Mutational analysis of a nanobody against a DUF5615 protein

A glutamate near the end of a target helix was the most distinctive residue of the modelled binding site, where it met charged, aromatic and aliphatic side chains of a nanobody. The target was a DUF5615 domain-containing protein from Chloroflexota. All structures and binding effects described here were computed, not measured.

Target sequence: MKEEDNKTPPKLLLDEHIWLYLAKLLREQGFDVTHVNEVDLVATPDNKIMEYAISKKMAVVTFNIKDYIPLAIQYVEDGKEHYGVVVSKELSRGELQKRVIKLLKNVTAEELMNSVRYL

Starting nanobody: QVQLVESGGGLVQAGGSLRLSCAASGSVSSIIVVGWYRQAPGKERELVAAILTGDGTTYYADSVKGRFTISRDNAKNTVYLQMNSLKPEDTAVYYCAAQLATRKSLYWGQGTQVTVSS

Computed backbone of the complex, before any changes:
């Protein structure tokens, strides 16, 4: 018996410093990816971005390691769930696209829950 | 389930160094993050450093950046906090904590006292 098709790619919310067009590009490939600019969350505090992502069952993808690693850990410390935080140092657009696609193809939404990972 | 045992605390003069160890046992392959926290009397516990076990990405609080270094020895399942240029303000009980991939809570060590005298 096969268990293929039980894996659900994570839904992603891209932080404001990430290339906006990437969200559209990945949606055209069938992934569920949103940019904070598309939902009017630019210049929004990180805790409010996390609340939004949780309300939509999305993982946050961000270059802001300094703020998001402690925020993700605080959620777990408080016994609260989140749908994932993926951090990275700044990358070229091509490398960013490559790594985000790799994440979407190789990591399930369930595997990413409550996790903080490097892209 | 994971057990964490801290060691390496003690009394040191300002400007000195200490190296804390957090040895993990049990279901260690599931650990995704190890953090060092500290709590001084009358203050809230604060995260001072963390390391992601997947690729070694580190985080440091501003108050310790440049002075503290977190690192991991995968073979020993041990995370270290090298504390250099210690100040009296660094005096606290230091705790390590770990998160496992499938869990929504932290596993905590018992803590180790660090006292920095003038």
């Amino acid at each position: 018996m096969k268990e293929e098709d039980n894996k659900t790619p994570p839904k992603l919310l891209l932080d404001e410093h990430i290339w906006l067009y990437l969200a559209k590009l990945l949606r055209e490939q069938g992934f569920d990816v949103t940019h904070v600019n598309e939902v009017d969350l630019v210049a929004t505090p990180d805790n409010k971005i996390m609340e939004y992502a949780i309300s939509k069952k999305m993982a946050v993808v961000t270059f802001n390691i300094k703020d998001y690693i402690p925020l993700a850990i605080q959620y777990v410390e408080d016994g609260k769930e989140h749908y994932g935080v993926v951090v990275s140092k700044e990358l070229s657009r091509g490398e960013l696209q490559k790594r985000v696609i790799k994440l979407l193809k190789n990591v399930t939404a369930e595997e990413l829950m409550n996790s903080v990972r490097y892209l | 389930q994971v057990q964490l045992v801290e060691s390496g605390g003690g009394l040191v003069q300002a400007g000195g160094s200490l190296r804390l160890s957090c040895a993990a046992s049990g279901s260690v392959s599931s650990i995704i993050v190890v953090g060092w926290y500290r709590q001084a009397p009358g203050k809230e516990r604060e995260l001072v450093a963390a390391i992601l076990t997947g690729d070694g990405t580190t985080y440091y609080a501003d108050s310790v950046k440049g002075r503290f270094t977190i690192s991991r020895d995968n073979a020993k399942n041990t995370v270290y906090l090298q504390m250099n240029s210690l100040k009296p303000e660094d005096t606290a009980v230091y705790y390590c904590a770990a998160q496992l991939a499938t869990r929504k809570s932290l596993y905590w060590g018992q803590g180790t006292q660090v006292t920095v005298s003038s």

Residues were numbered sequentially along each chain, without an antibody scheme. The glutamate, target E77, formed a salt bridge with binder R45 and lay against binder Y37, L106 and W108. CDR2 covered target I65, I69 and P70 and the strand from V116 to Y118, while CDR3 reached target V76, E81 and N114.

The first step introduced G54->A/T58->E in CDR2. G54 had no stable contact with the target, and T58 only grazed target I65. The variant was predicted to bind more tightly than the starting design and became the running best. Neither new residue engaged the target steadily, although binder K104 gained a contact with target G79. The contacts offered no clear explanation, and neither mutation could be credited alone.

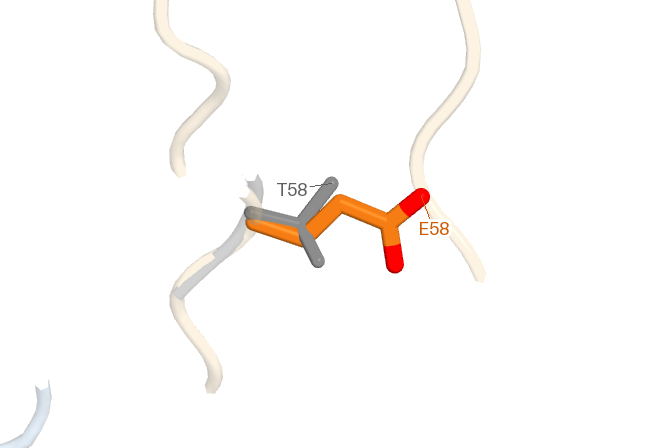
T58->E is shown with no target residue near enough to draw; in close-ups the old side chain is gray, the new one orange and target residues blue. Only one of the repeated predictions is pictured each time, with dashes for its possible hydrogen bonds; the text goes by what most predictions agree on, which may be fewer bonds.

Step 2 tested Q99->F in CDR3, where the glutamine lay against target V76 and hydrogen-bonded to the backbone of target N114. Predicted affinity fell far below that of the running best, and no reliable bound arrangement emerged. Phenylalanine could not have supplied that hydrogen bond, and its ring may also have been too bulky.

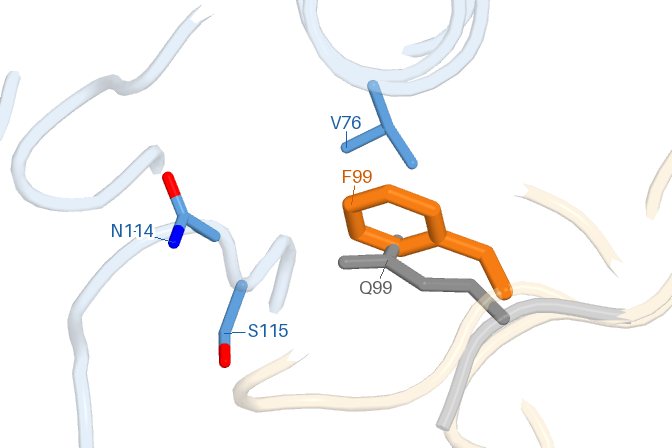
Q99->F is overlaid on the earlier design's pose, with target V76, N114 and S115.

Step 3 combined L52->Y/Y59->L in CDR2. L52 sat against target I69, V116 and R117, and Y59 against target I69 and P70. The variant was predicted to bind far worse and could not be placed with confidence. Enlarging one side chain while shrinking the other may have spoiled the fit around target I69, though either could have been responsible.

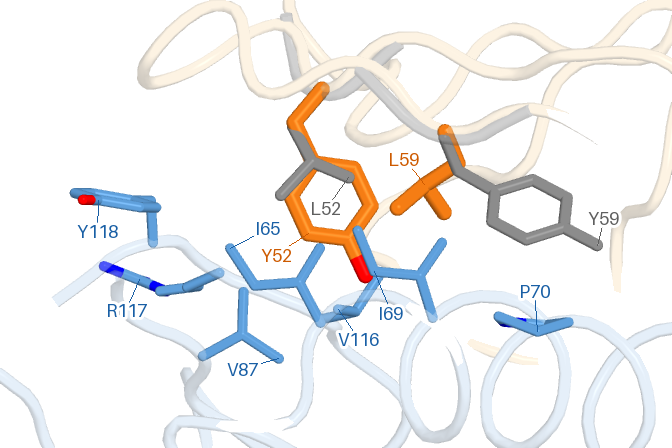
L52->Y/Y59->L is overlaid on the earlier design's pose, with target I65, I69, P70, V87, V116, R117 and Y118.

In step 4, D55->I replaced a CDR2 aspartate that rested on target Y118. Given this mutation, binding was expected to be greatly diminished, and the geometry of the complex became uncertain. Although isoleucine can pack well on an aromatic ring, a hydrophobic side chain branched close to the backbone may have suited this part of the loop poorly.

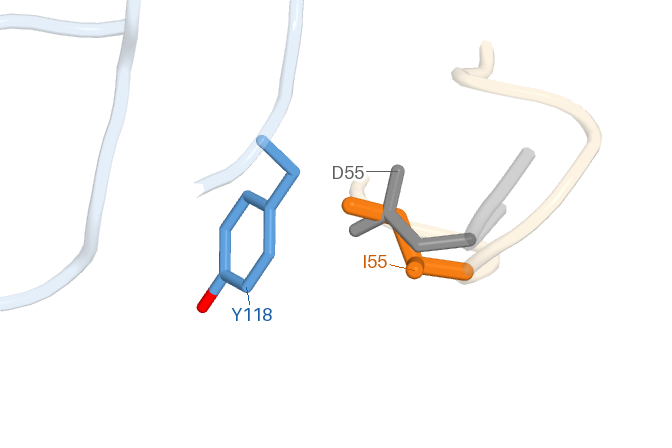
D55->I is shown beside target Y118.

Step 5 made the CDR2 mutations T57->V/E58->N. T57 touched target I65 and Y118, whereas E58 had no persistent partner. Computed affinity went up, and both mutations were carried forward. V57 kept the same neighbours, and N58 likewise made no lasting contact. Exchanging the threonine hydroxyl for a methyl group plausibly suited this nonpolar patch without altering the side chain's shape, but removing the charge at position 58 may also have contributed.

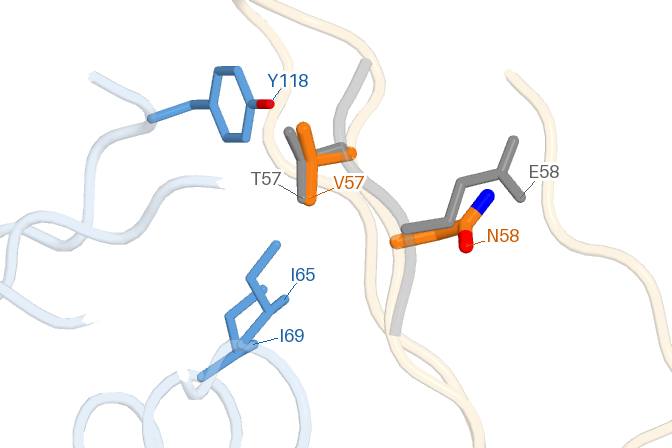
T57->V/E58->N is shown with target I65, I69 and Y118.

Step 6 returned to the aspartate lying against target Y118, with D55->S. The nanobody was predicted to grip the target better, and this variant became the running best. S55 preserved the contact with target Y118, so no new interaction accounted for the gain. Taken with the isoleucine result, this suggested a preference for a small polar residue, with serine perhaps cheaper to shield from water than a charged aspartate.

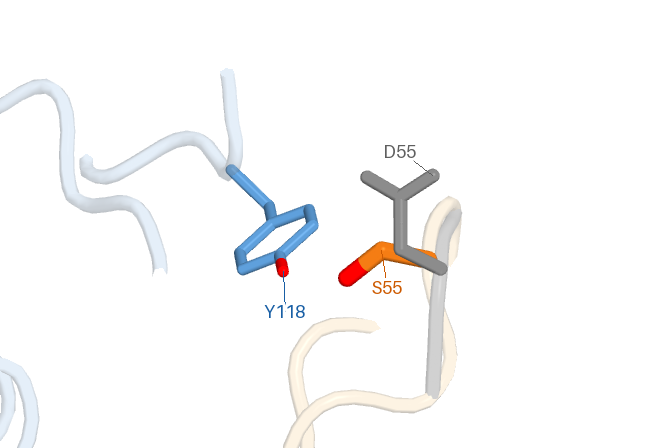
D55->S is shown beside target Y118.

Step 7 introduced L106->K in CDR3, where the leucine covered target V76 and E77. The prediction was for much looser binding than in the running best. K106 still touched both residues and even formed a salt bridge with target E77, while binder K104 lost its contact with target G79. Because the glutamate already had a partner in binder R45, the added charge probably did little to offset the loss of leucine's nonpolar packing.

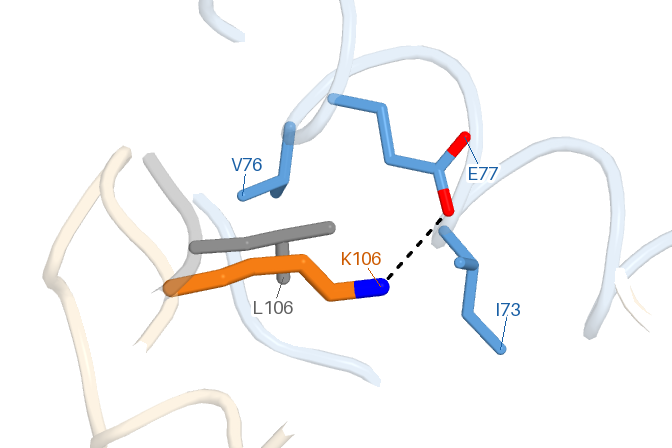
L106->K is shown with target I73, V76 and E77.

Step 8 paired R103->F/L106->H in CDR3. R103 only brushed target V76 and N114, while L106 lay on target V76 and E77. Modelled affinity dropped sharply, leaving no dependable picture of the complex. A polar replacement for L106 may again have been costly, although the phenylalanine could have shared the blame.

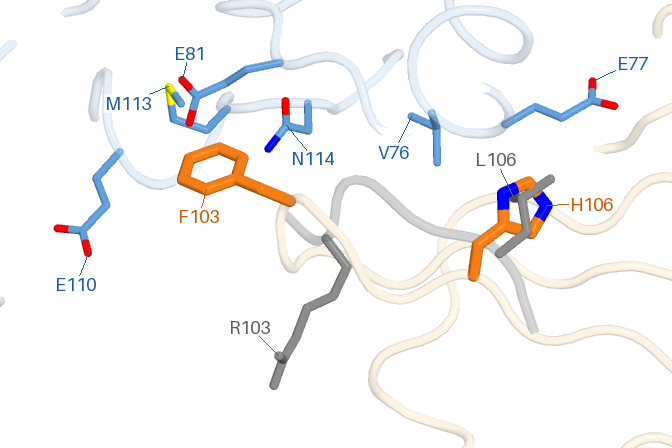
R103->F/L106->H is overlaid on the earlier design's pose, with target V76, E77, E81, E110, M113 and N114.

In step 9, S105->R altered a CDR3 residue that scarcely reached target V76. The variant was predicted to bind about as well as the running best and was not retained. R105 remained just as marginal, suggesting that the longer side chain was accommodated away from the interface.

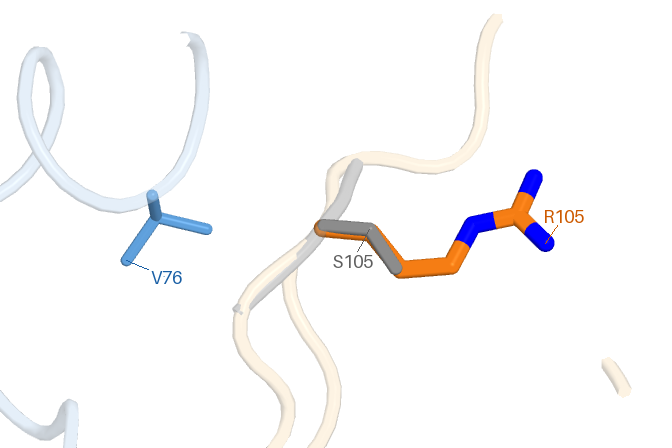
S105->R is shown near target V76.

Step 10 tested R103->K/K104->H. R103 lightly touched target V76 and N114, and K104 lay along the target loop of G79, K80 and E81. Binding was expected to be essentially unaltered, and the running best stood. K103 stayed peripheral, while H104 kept the loop contacts and also reached target N114. This edge of the interface appeared tolerant of polar exchanges, and the extra contact brought no evident benefit.

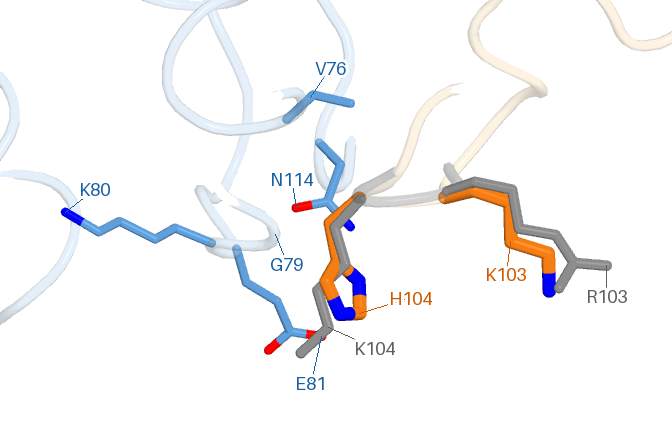
R103->K/K104->H is shown with target V76, G79, K80, E81 and N114.

Step 11 combined Y59->D/S105->G, replacing the tyrosine over target I69 and P70 and the serine at the fringe of target V76. Predicted affinity went down steeply, and the nanobody had no well-defined placement. Putting a short, charged residue in place of a ring on a nonpolar surface was the likelier cause, since position 105 had accepted arginine, but glycine could also have loosened CDR3.

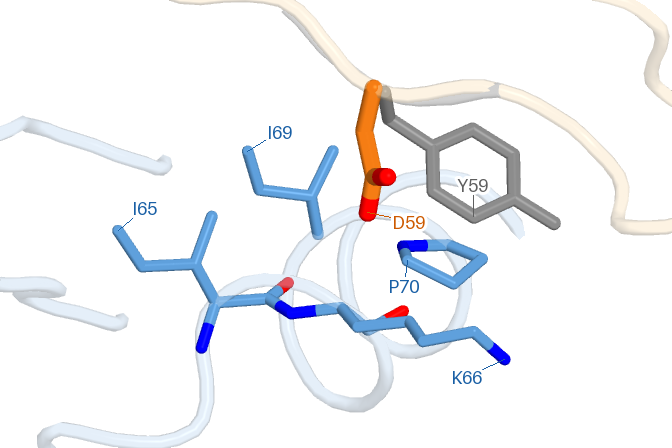
Y59->D is overlaid on the earlier design's pose, with target I65, K66, I69 and P70.

Step 12 introduced I32->L/Q99->D. I32, in CDR1, rested on target S115, and Q99 bridged target V76 and the backbone of target N114. With these mutations the modelled grip was far weaker, and no trustworthy complex was obtained. Aspartate is shorter than glutamine and has no side-chain hydrogen-bond donor, so the backbone interaction may have been lost. The effect of the leucine was not isolated.

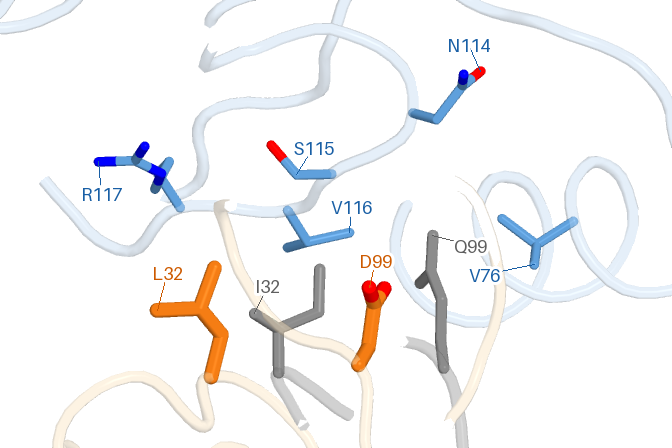
I32->L/Q99->D is shown with target V76, N114, S115, V116 and R117.

In step 13, V57->I/Q99->F changed the valine against target Y118 together with the glutamine that engaged target V76 and N114. Binding was predicted to be much looser than in the running best, with the bound orientation unresolved. Q99->F alone had already been very damaging in an earlier design, so little could be inferred about isoleucine at position 57.

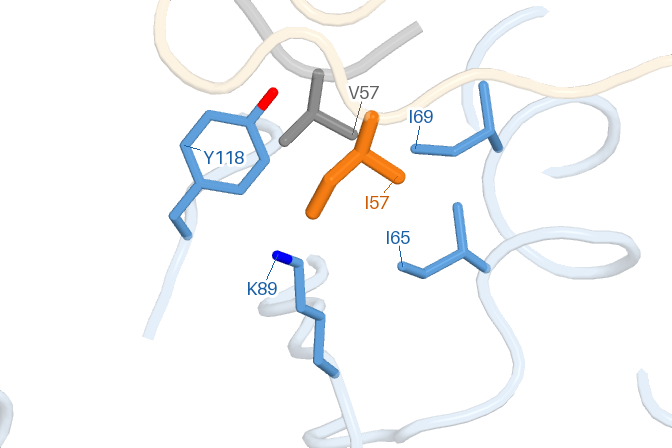
V57->I is shown with target I65, I69, K89 and Y118.

Step 14 made the single mutation L52->Q, at the leucine nestled among target I69, V116 and R117. Computed affinity was greatly diminished, and the contacts could no longer be assigned reliably. Glutamine is close to leucine in size, which pointed to a need for nonpolar character where the target's helix met its strand.

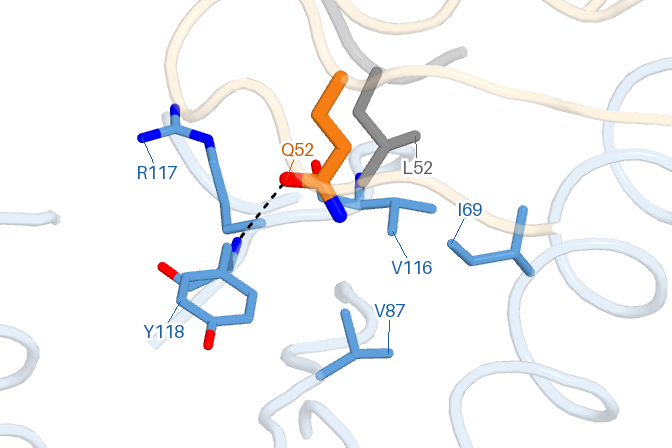
L52->Q is shown with target I69, V87, V116, R117 and Y118.

Step 15 tested L52->F/T102->P. L52 contacted target I69, V116 and R117, while T102, in CDR3, touched target E111 and made a backbone hydrogen bond to target N114. The variant was predicted to bind far worse. F52 kept target I69 and V116 but exchanged R117 for I73, and P102 made no stable contact. Binder S55 left target Y118 and hydrogen-bonded to the backbone of target V116, and binder V57 gained target R117. Binder I32 lost target S115, and binder Q99 lost its hydrogen bond to target N114. The larger ring may have shifted CDR2, while proline, which is rigid and lacks a backbone NH, may have distorted CDR3. Their effects could not be separated.

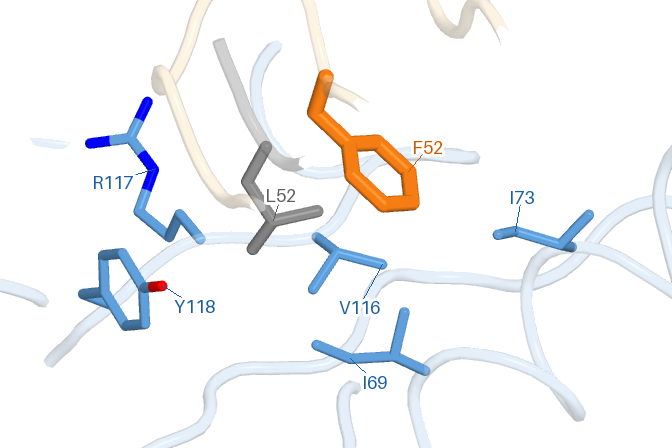
L52->F is shown with target I69, I73, V116, R117 and Y118.

Step 16 introduced S55->T/V57->A at residues that both leaned on target Y118. Given these mutations, binding was expected to be much weaker. T55 and A57 each still touched the tyrosine, so the contacts did not explain the loss. Alanine may have packed less fully than valine, or threonine, branched like the isoleucine tried earlier, may have fitted position 55 badly.

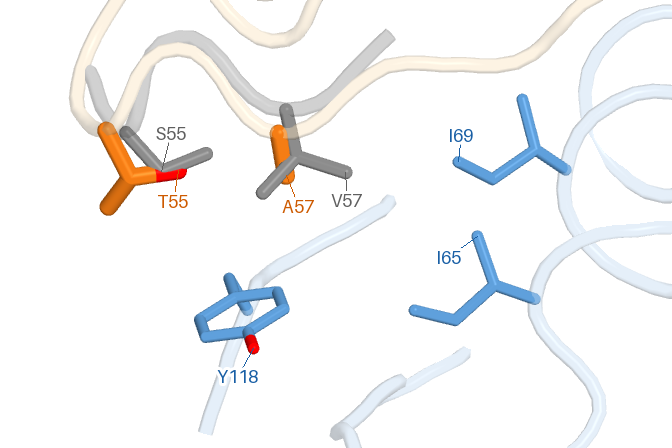
S55->T/V57->A is shown with target I65, I69 and Y118.

The best design overall was the one reached in step 6. It differed from the start by G54->A/D55->S/T57->V/T58->N, all in CDR2, and was predicted to bind far better, through a confidently modelled interface.

Final nanobody: QVQLVESGGGLVQAGGSLRLSCAASGSVSSIIVVGWYRQAPGKERELVAAILTASGVNYYADSVKGRFTISRDNAKNTVYLQMNSLKPEDTAVYYCAAQLATRKSLYWGQGTQVTVSS

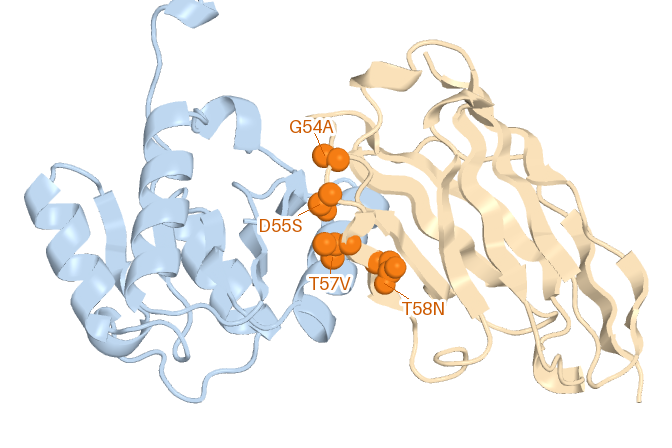
The final complex is shown with the target in pale blue, the binder in pale orange and the side chains that differ from the start as orange spheres.

Taken together, the predictions favored a binder with well-fitted nonpolar side chains on the target's hydrophobic patches: leucine at position 52 against target I69 and V116, leucine at 106 against target V76 and, less certainly, tyrosine at 59 over target I69 and P70. They also favored glutamine at 99, which, like the backbone of binder T102, hydrogen-bonded to target N114. Beside target Y118, they preferred a small, neutral, polar residue at binder position 55 and, on the evidence of paired mutations, valine at 57. The framework supplied further contacts that were never varied, including binder Y37 and R45 with target E77 and binder D62 with target K66. Binder positions 103 to 105 accepted some polar substitutions without gain. The changes to avoid, according to the predictions, were polar or charged replacements for either leucine, even where a salt bridge resulted, a branched hydrophobic residue at 55, loss of the glutamine at 99 and, possibly, an aromatic ring at 52 or proline at 102.